Target, a conjugal transfer protein from Vibrio: MMDIDQYSHCIYQVHPTTIEQVIKNESNFRPLAINVNALPNQKPPRITQPKTKQEAIQLANYYVSLGHSVDLGLMQINSKNLAPFGVSIADMFTPCKNIHVGSSILFQAISAPSKSIQNQALRCKSPCLTTTPAVRIEDLEMGMSKST

Starting design, a 66-residue minibinder with three helices: NLTYLEVLVIVIVAVRSSGLPLDEEIARKVAEKLFKKPMTKPTSEEEREEYVDLSVEAYRRELKNQ

Folding the sequences together gives this model.
């Protein structure tokens, strides 16, 4: 059973209880979980869940190459949201990196300026929040940077 | 379908855009309730507004239960 406390240093400024609840609902604590989103007007593909990180990466890359978006790892981070954070699909199967990106998305929703939030509510998709925190993945490994 | 993370963010954004004070625990409870029913990814402004309205209504109801 995963202990969220061992990943507390990966969480970016969101309550750990929220992160734990997201992980439970999204992947039931499975770090290699993948869901493939359907193409427009199609049923989602059925897939067998990968058993290794290498299988997970290959499966995710395959469906992205076909034009799908995929939801990746513990917090089910969508593949279209990776570029703003400078992370790869492979990174999303590393628990600490997955949690950092997912908590950063939540933090943007919680803390963005009110006028920006009003505009983004009409778009109704959190990954469309294009401004990311300045915290980089390498900063997580060395200790988190909390630039303003 | 929307993921739980996406539902939770919609709830947070909807609450804040309506001028309501954000309580993370209440937002989690609302997202849990909404996520029990499938929610498709919105493709129109009408669907987005519907999800915002559902989120705010559910949040206000949960506030009254406090």
């Amino acid at each position: 059973m995963m202990d969220i406390d061992q990943y507390s240093h990966c969480i970016y400024q969101v309550h750990p209880t929220t992160i734990e609840q997201v992980i439970k609902n999204e992947s039931n604590f499975r770090p290699l979980a993948i869901n493939v989103n359907a193409l427009p007007n199609q049923k989602p593909p059925r897939i067998t869940q990968p058993k290794t990180k290498q299988e997970a990466i290959q499966l995710a890359n395959y469906y992205v190459s076909l034009g799908h978006s995929v939801d990746l790892g513990l917090m089910q981070i969508n593949s279209k949201n990776l570029a703003p954070f400078g992370v790869s699909i492979a990174d999303m199967f590393t628990p600490c990196k997955n949690i950092h990106v997912g908590s950063s998305i939540l933090f943007q929703a919680i803390s963005a300026p009110s006028k920006s939030i009003q505009n983004q509510a009409l778009r109704c998709k959190s990954p469309c929040l294009t401004t990311t925190p300045a915290v980089r993945i390498e900063d997580l490994e060395m200790g988190m940077s909390k630039s303003t | 379908n929307l993921t739980y993370l996406e539902v939770l963010v919609i709830v947070i954004v909807a609450v804040r855009s309506s001028g309501l004070p954000l309580d993370e625990e209440i937002a989690r409870k609302v997202a849990e309730k909404l996520f029990k029913k499938p929610m498709t990814k919105p493709t129109s402004e009408e669907e987005r507004e519907e999800y915002v309205d559902l989120s705010v209504e559910a949040y206000r109801r949960e506030l009254k239960n406090q």

The site spanned a mostly polar stretch of the target, from H15 to E26, and a helix bearing the hydrophobic L106, A109 and I110, with a loop around M142 and M144 nearby. Both the structures and the binding outcomes were computed, not measured. Each design was made from, and compared with, the best one so far, called the baseline.

The first design combined L22K, R28M and Y51W. Binder L22 had rested on target I110, R28 had touched target T17 and hydrogen-bonded to T18 and Q21, and binder Y51 had no stable partner. The predicted effect was strongly unfavorable for binding. No reliable pose emerged, possibly because a charge was placed beside I110 while the arginine's hydrogen bonds were removed.

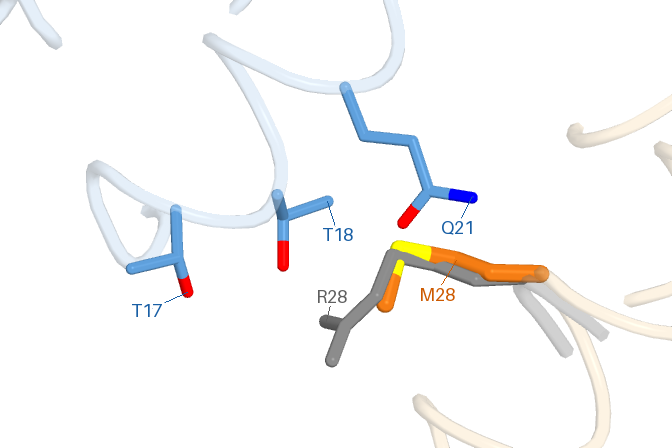
Binder swap R28M, with the old side chain in gray, the new in orange, and target T17, T18 and Q21 in blue. The close-ups each come from a single predicted structure, whose polar contacts are dashed; the text follows the consensus of the predictions, so the two can differ.

The next swap, Y4F, changed a first-helix tyrosine that had hydrogen-bonded to target Q21 and lain against V22, N25 and E26. Predicted binding improved, and this design became the baseline. The phenylalanine contacted all four residues and kept a backbone hydrogen bond to E26, suggesting that the ring mattered more here than the hydroxyl.

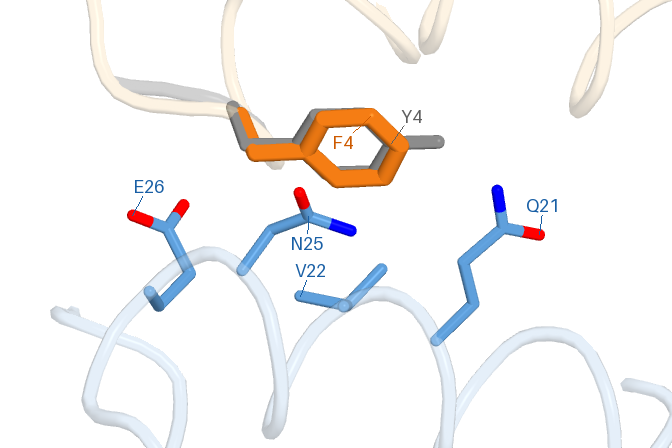
Binder swap Y4F beside target Q21, V22, N25 and E26.

V52A shortened a third-helix valine that had only grazed target A121. Once it was introduced, the modelled interaction remained about the same, and the baseline was kept. The alanine made no stable contact, so this position probably contributed little.

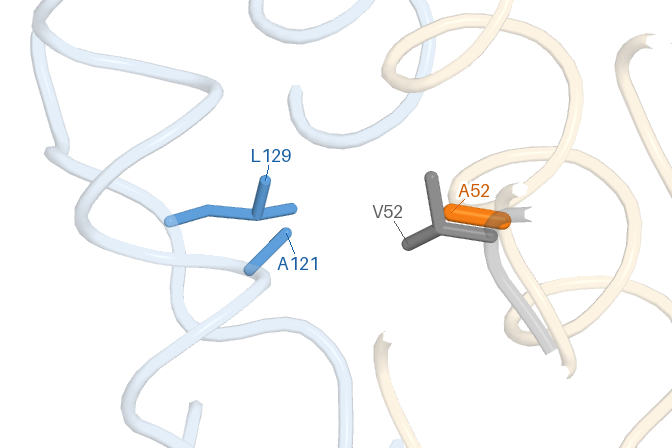
Binder swap V52A with target A121 and L129.

V52A was then combined with L22V and E32Q. In the baseline, binder V52 had grazed target A121, loop residue L22 had rested on target I110, and second-helix E32 had hydrogen-bonded to target Q21 and N25. The predicted effect was favorable, and all three swaps were carried forward.

Q32 kept both hydrogen bonds without a charge, binder V22 only brushed I110, and A52 had no stable partner. The pose shifted, drawing the first helix away from target I117, Q118 and A121, while binder E24 reached target V14 and binder R48 reached target M144. This repositioning may explain the gain, which could not be assigned to one swap.

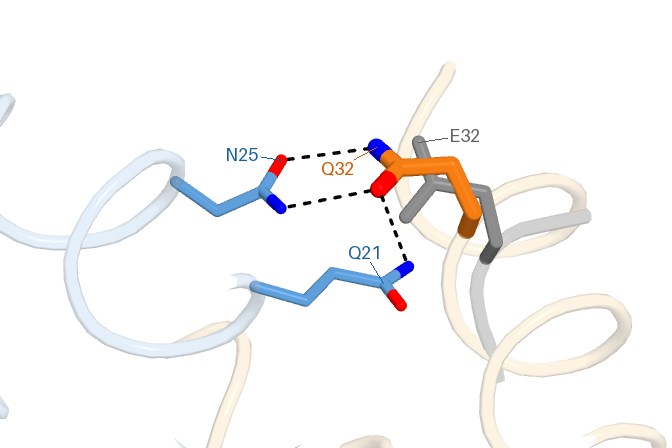
Binder swap E32Q beside target Q21 and N25.

E6R, R16K and K41R followed. Binder E6 had touched target M142 near the like-charged D71, R16 had hydrogen-bonded to the target backbone at A109, I110 and A112, and K41 had brushed target N37 and M142. Predicted binding deteriorated sharply against the baseline. K16 kept the backbone bonds and R6 formed one to target L140, but the pose moved and the bond from binder T3 to target E26 broke. The recently gained V14 and M144 contacts also disappeared, suggesting a poorer overall fit.

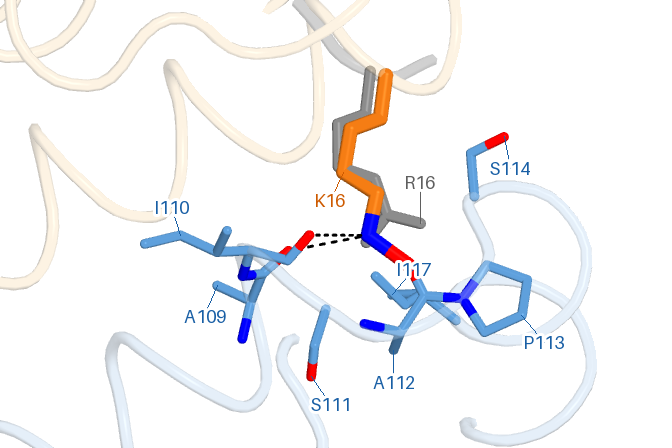
Binder swap R16K with target A109 through S114 and I117.

I12V trimmed a first-helix side chain that had sat against target A109 and I110. With this swap in place, the modelled interaction weakened, and the baseline stood. The valine touched the same residues, but the pose shifted and binder R48 lost target M144, which may account for the decline.

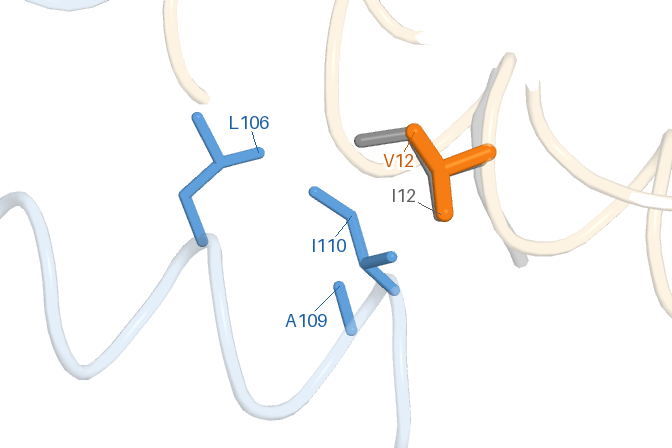
Binder swap I12V beside target L106, A109 and I110.

The next design carried E6Q, L8K and R16M in the first helix. E6 had touched target M142, L8 had covered target L106, and R16 had bonded to the target backbone around A112. The computed effect on binding was highly unfavorable. The binder could not be placed with confidence, plausibly because lysine suits a hydrophobic patch poorly and a methionine side chain cannot donate hydrogen bonds.

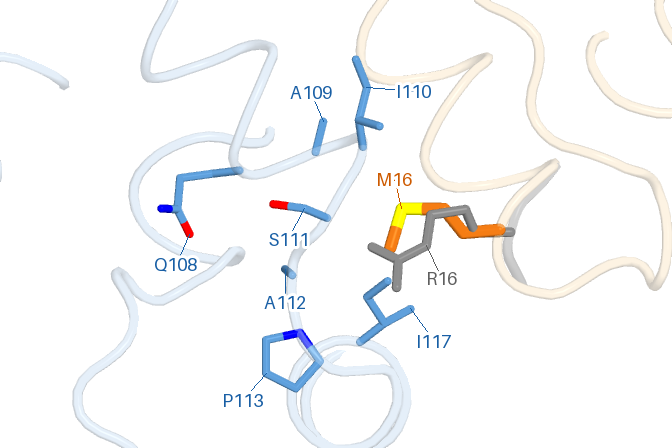
Binder swap R16M, overlaid on the baseline pose, with target Q108 through P113 and I117.

I12V returned alongside E25K and E49R. Binder I12 had contacted target A109 and I110, whereas the two glutamates, in the second and third helices, had no stable partners. Predicted binding improved, and all three swaps entered the baseline.

V12 kept the same partners, and neither K25 nor R49 settled on the target. Elsewhere, binder V9 gained target I137 and M144, and binder V22 closed onto target I110. Since I12V alone had been unfavorable, one or both charge reversals probably helped, perhaps through longer-range electrostatics, although the contacts did not show how.

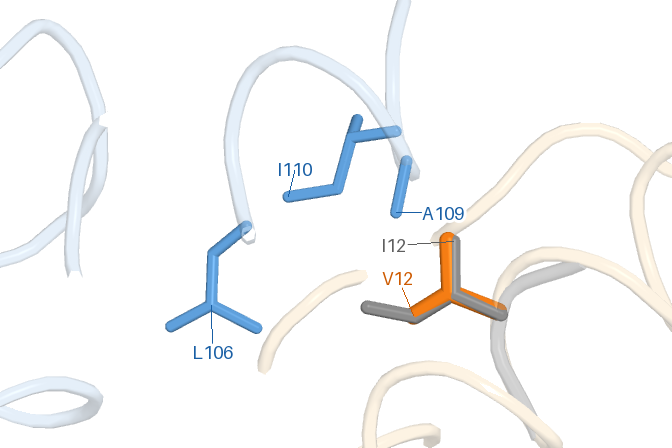
Binder swap I12V with target L106, A109 and I110.

L5H replaced a first-helix leucine that had nestled among target V22, L106 and M142 and made a backbone hydrogen bond to E26. Once histidine was introduced, the predicted interaction weakened greatly. No dependable pose was found, most likely because a polar ring fitted this hydrophobic cluster badly.

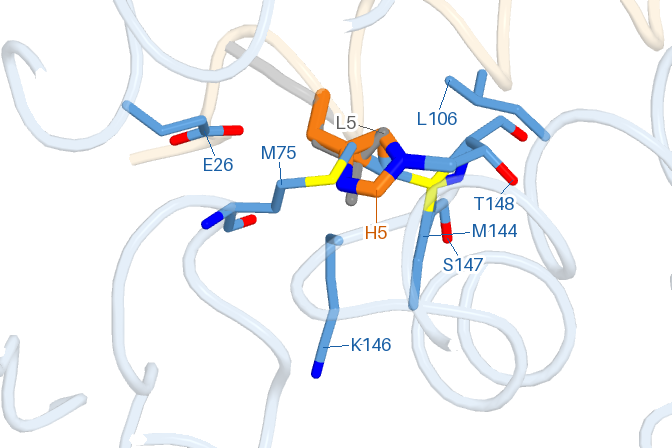
Binder swap L5H with target residues including E26, M75, L106 and M144.

I10L, V13Y and R16Y were tried together. Binder I10 had touched target G143, V13 had met target A109, I137 and M144, and R16 had bonded to the target backbone at A109 and A112. The predicted effect was strongly unfavorable. The complex had no well-defined arrangement, and the tyrosines may have crowded the interface while failing to replace the arginine's bonds.

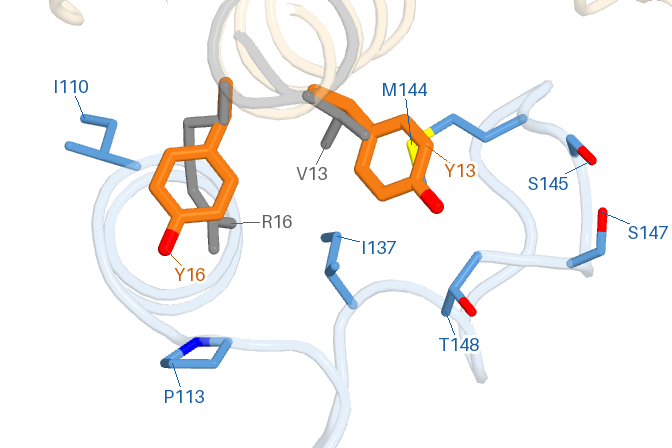
Binder swaps R16Y and V13Y, overlaid on the baseline pose, with target residues including I110, P113, I137 and M144.

V12Y, E24Q and R48M altered all three helices. V12 had lain on target A109 and I110, E24 had hydrogen-bonded to target T18 and the H15 backbone, and R48 had bonded to the backbone of target M144. Computed binding fell far below the baseline. No reliable pose remained, and either added bulk or lost polar interactions could have been responsible.

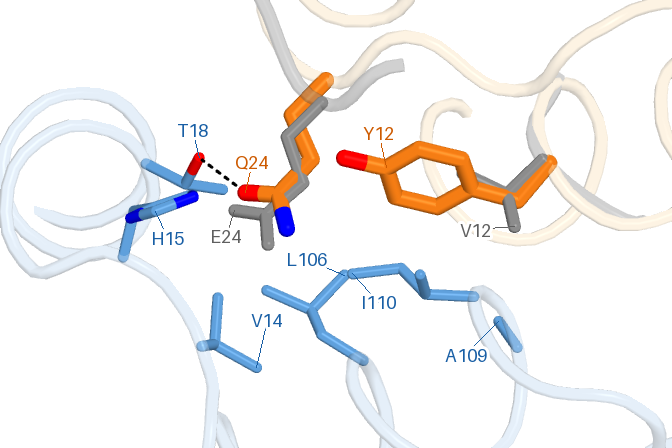
Binder swaps E24Q and V12Y with target V14, H15, T18, L106, A109 and I110.

Another design joined F4M, I10Y and E24L. Binder F4 had lain along target Q21, V22, N25 and E26, I10 had touched target G143, and E24 had bonded to target H15 and T18. Once these swaps were made, the modelled interaction weakened severely. The binder's placement was uncertain, perhaps reflecting the missing ring at position 4, extra bulk at 10, or leucine's inability to replace the glutamate's hydrogen bonds.

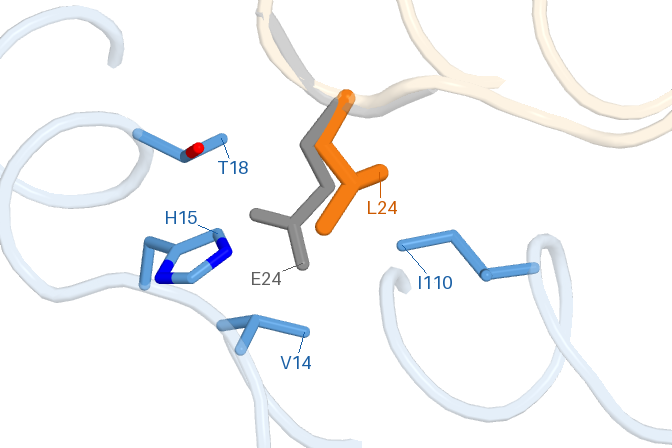
Binder swap E24L, overlaid on the baseline pose, with target V14, H15, T18 and I110.

L5A, L8A and I10A shortened first-helix side chains that had together covered target V22, L106, M142 and G143. The expected effect on binding was highly unfavorable. The prediction gave no trustworthy pose, probably because alanines were too small to cover this surface.

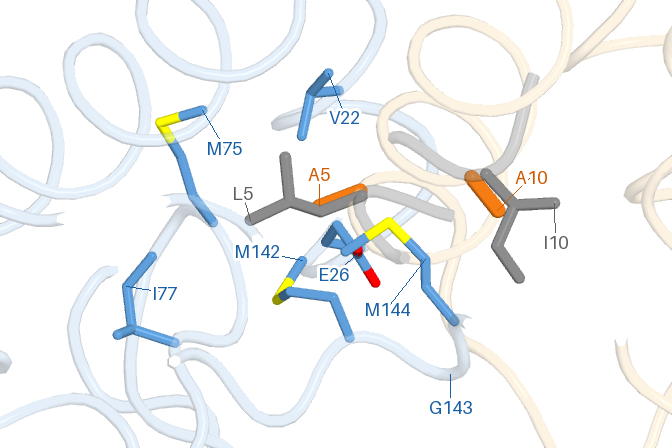
Binder swaps L5A and I10A, overlaid on the baseline pose, with target V22, E26, M75, I77 and M142 through M144.

F4Y, L8V and V22S came next. Binder F4 had contacted the target helix from Q21 to E26, while binder L8 and V22 had rested on target L106 and I110, respectively. Predicted binding deteriorated steeply. No pose could be assigned reliably. Tyrosine had already fared worse than phenylalanine at position 4, and reduced hydrophobic contact at the other two positions may have added to the cost.

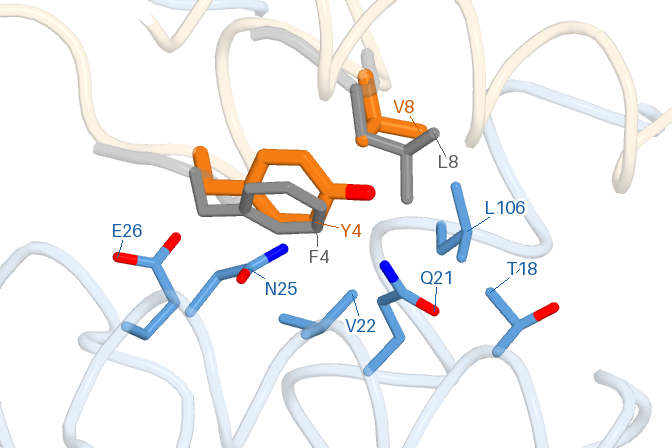
Binder swaps F4Y and L8V with target T18, Q21, V22, N25, E26 and L106.

R16K was then combined with Q32K and K64R. Binder R16 had bonded to the target backbone at A109 and A112, Q32 had bonded to target Q21 and N25, and binder K64 had no stable partner. With these introduced, the predicted interaction became much weaker. K16 bonded to the backbone at I110 and A112, but K32 only skimmed Q21. Binder F4 also lost target Q21, and binder L5 lost target V22 and L106, suggesting that the center of the interface had loosened.

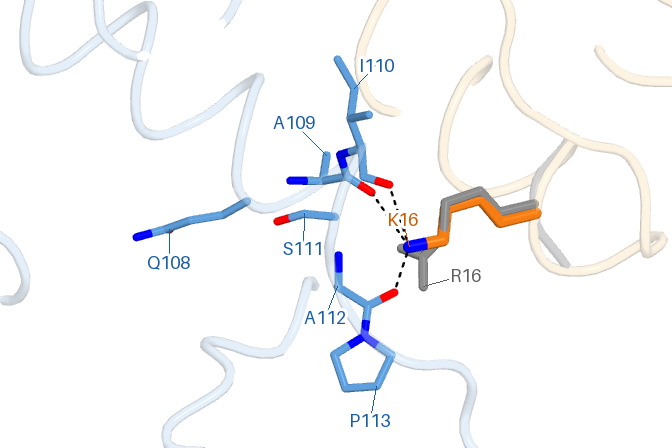
Binder swap R16K beside target Q108 through P113.

R16I, Q32R and E45L changed three hydrogen-bonding residues. R16 had engaged the target backbone at A109 and A112, Q32 had engaged target Q21 and N25, and third-helix E45 had reached target S145. The computed effect was strongly unfavorable for binding. No credible pose resulted, possibly because isoleucine and leucine side chains cannot form such bonds.

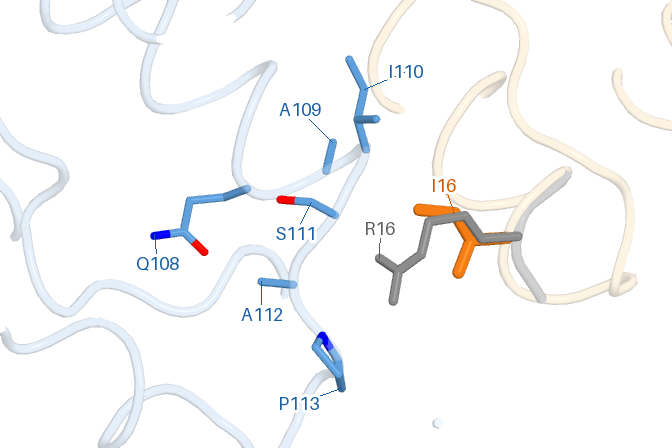
Binder swap R16I, overlaid on the baseline pose, with target Q108 through P113.

The best design overall carried Y4F, I12V, L22V, E25K, E32Q, E49R and V52A. It was predicted to bind far better than the starting design, with a confidently modelled interface.

Its sequence was: NLTFLEVLVIVVVAVRSSGLPVDEKIARKVAQKLFKKPMTKPTSEEERREYADLSVEAYRRELKNQ

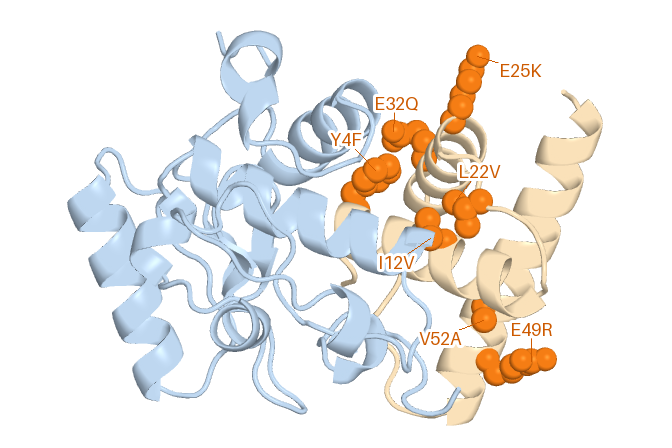
The final complex, with the target in pale blue, the binder in pale orange, and side chains that differ from the start as orange spheres.

Against this target, the predictions favored a hydrophobic face on the binder's first helix. Phenylalanine was preferred to tyrosine at position 4, and leucine to histidine at position 5, against target V22, L106 and M142. Aliphatic residues at binder positions 8, 9, 10, 12 and 13, with a valine at 22, covered the target's hydrophobic helix and the region from I137 to M144.

Around this face, the favored design placed hydrogen-bonding side chains: R16 to the target backbone at A109 and A112, E24 to target H15 and T18, R28 to target T18 and Q21, Q32 to target Q21 and N25, and E45 and R48 to target S145 and M144. The predictions disfavored designs that put polar residues or alanines on the hydrophobic face, tyrosines at 10, 12 or 13, or replacements at R16, E24 or R28. Apart from L5H, those changes were tested only in combination, so their individual costs remained uncertain.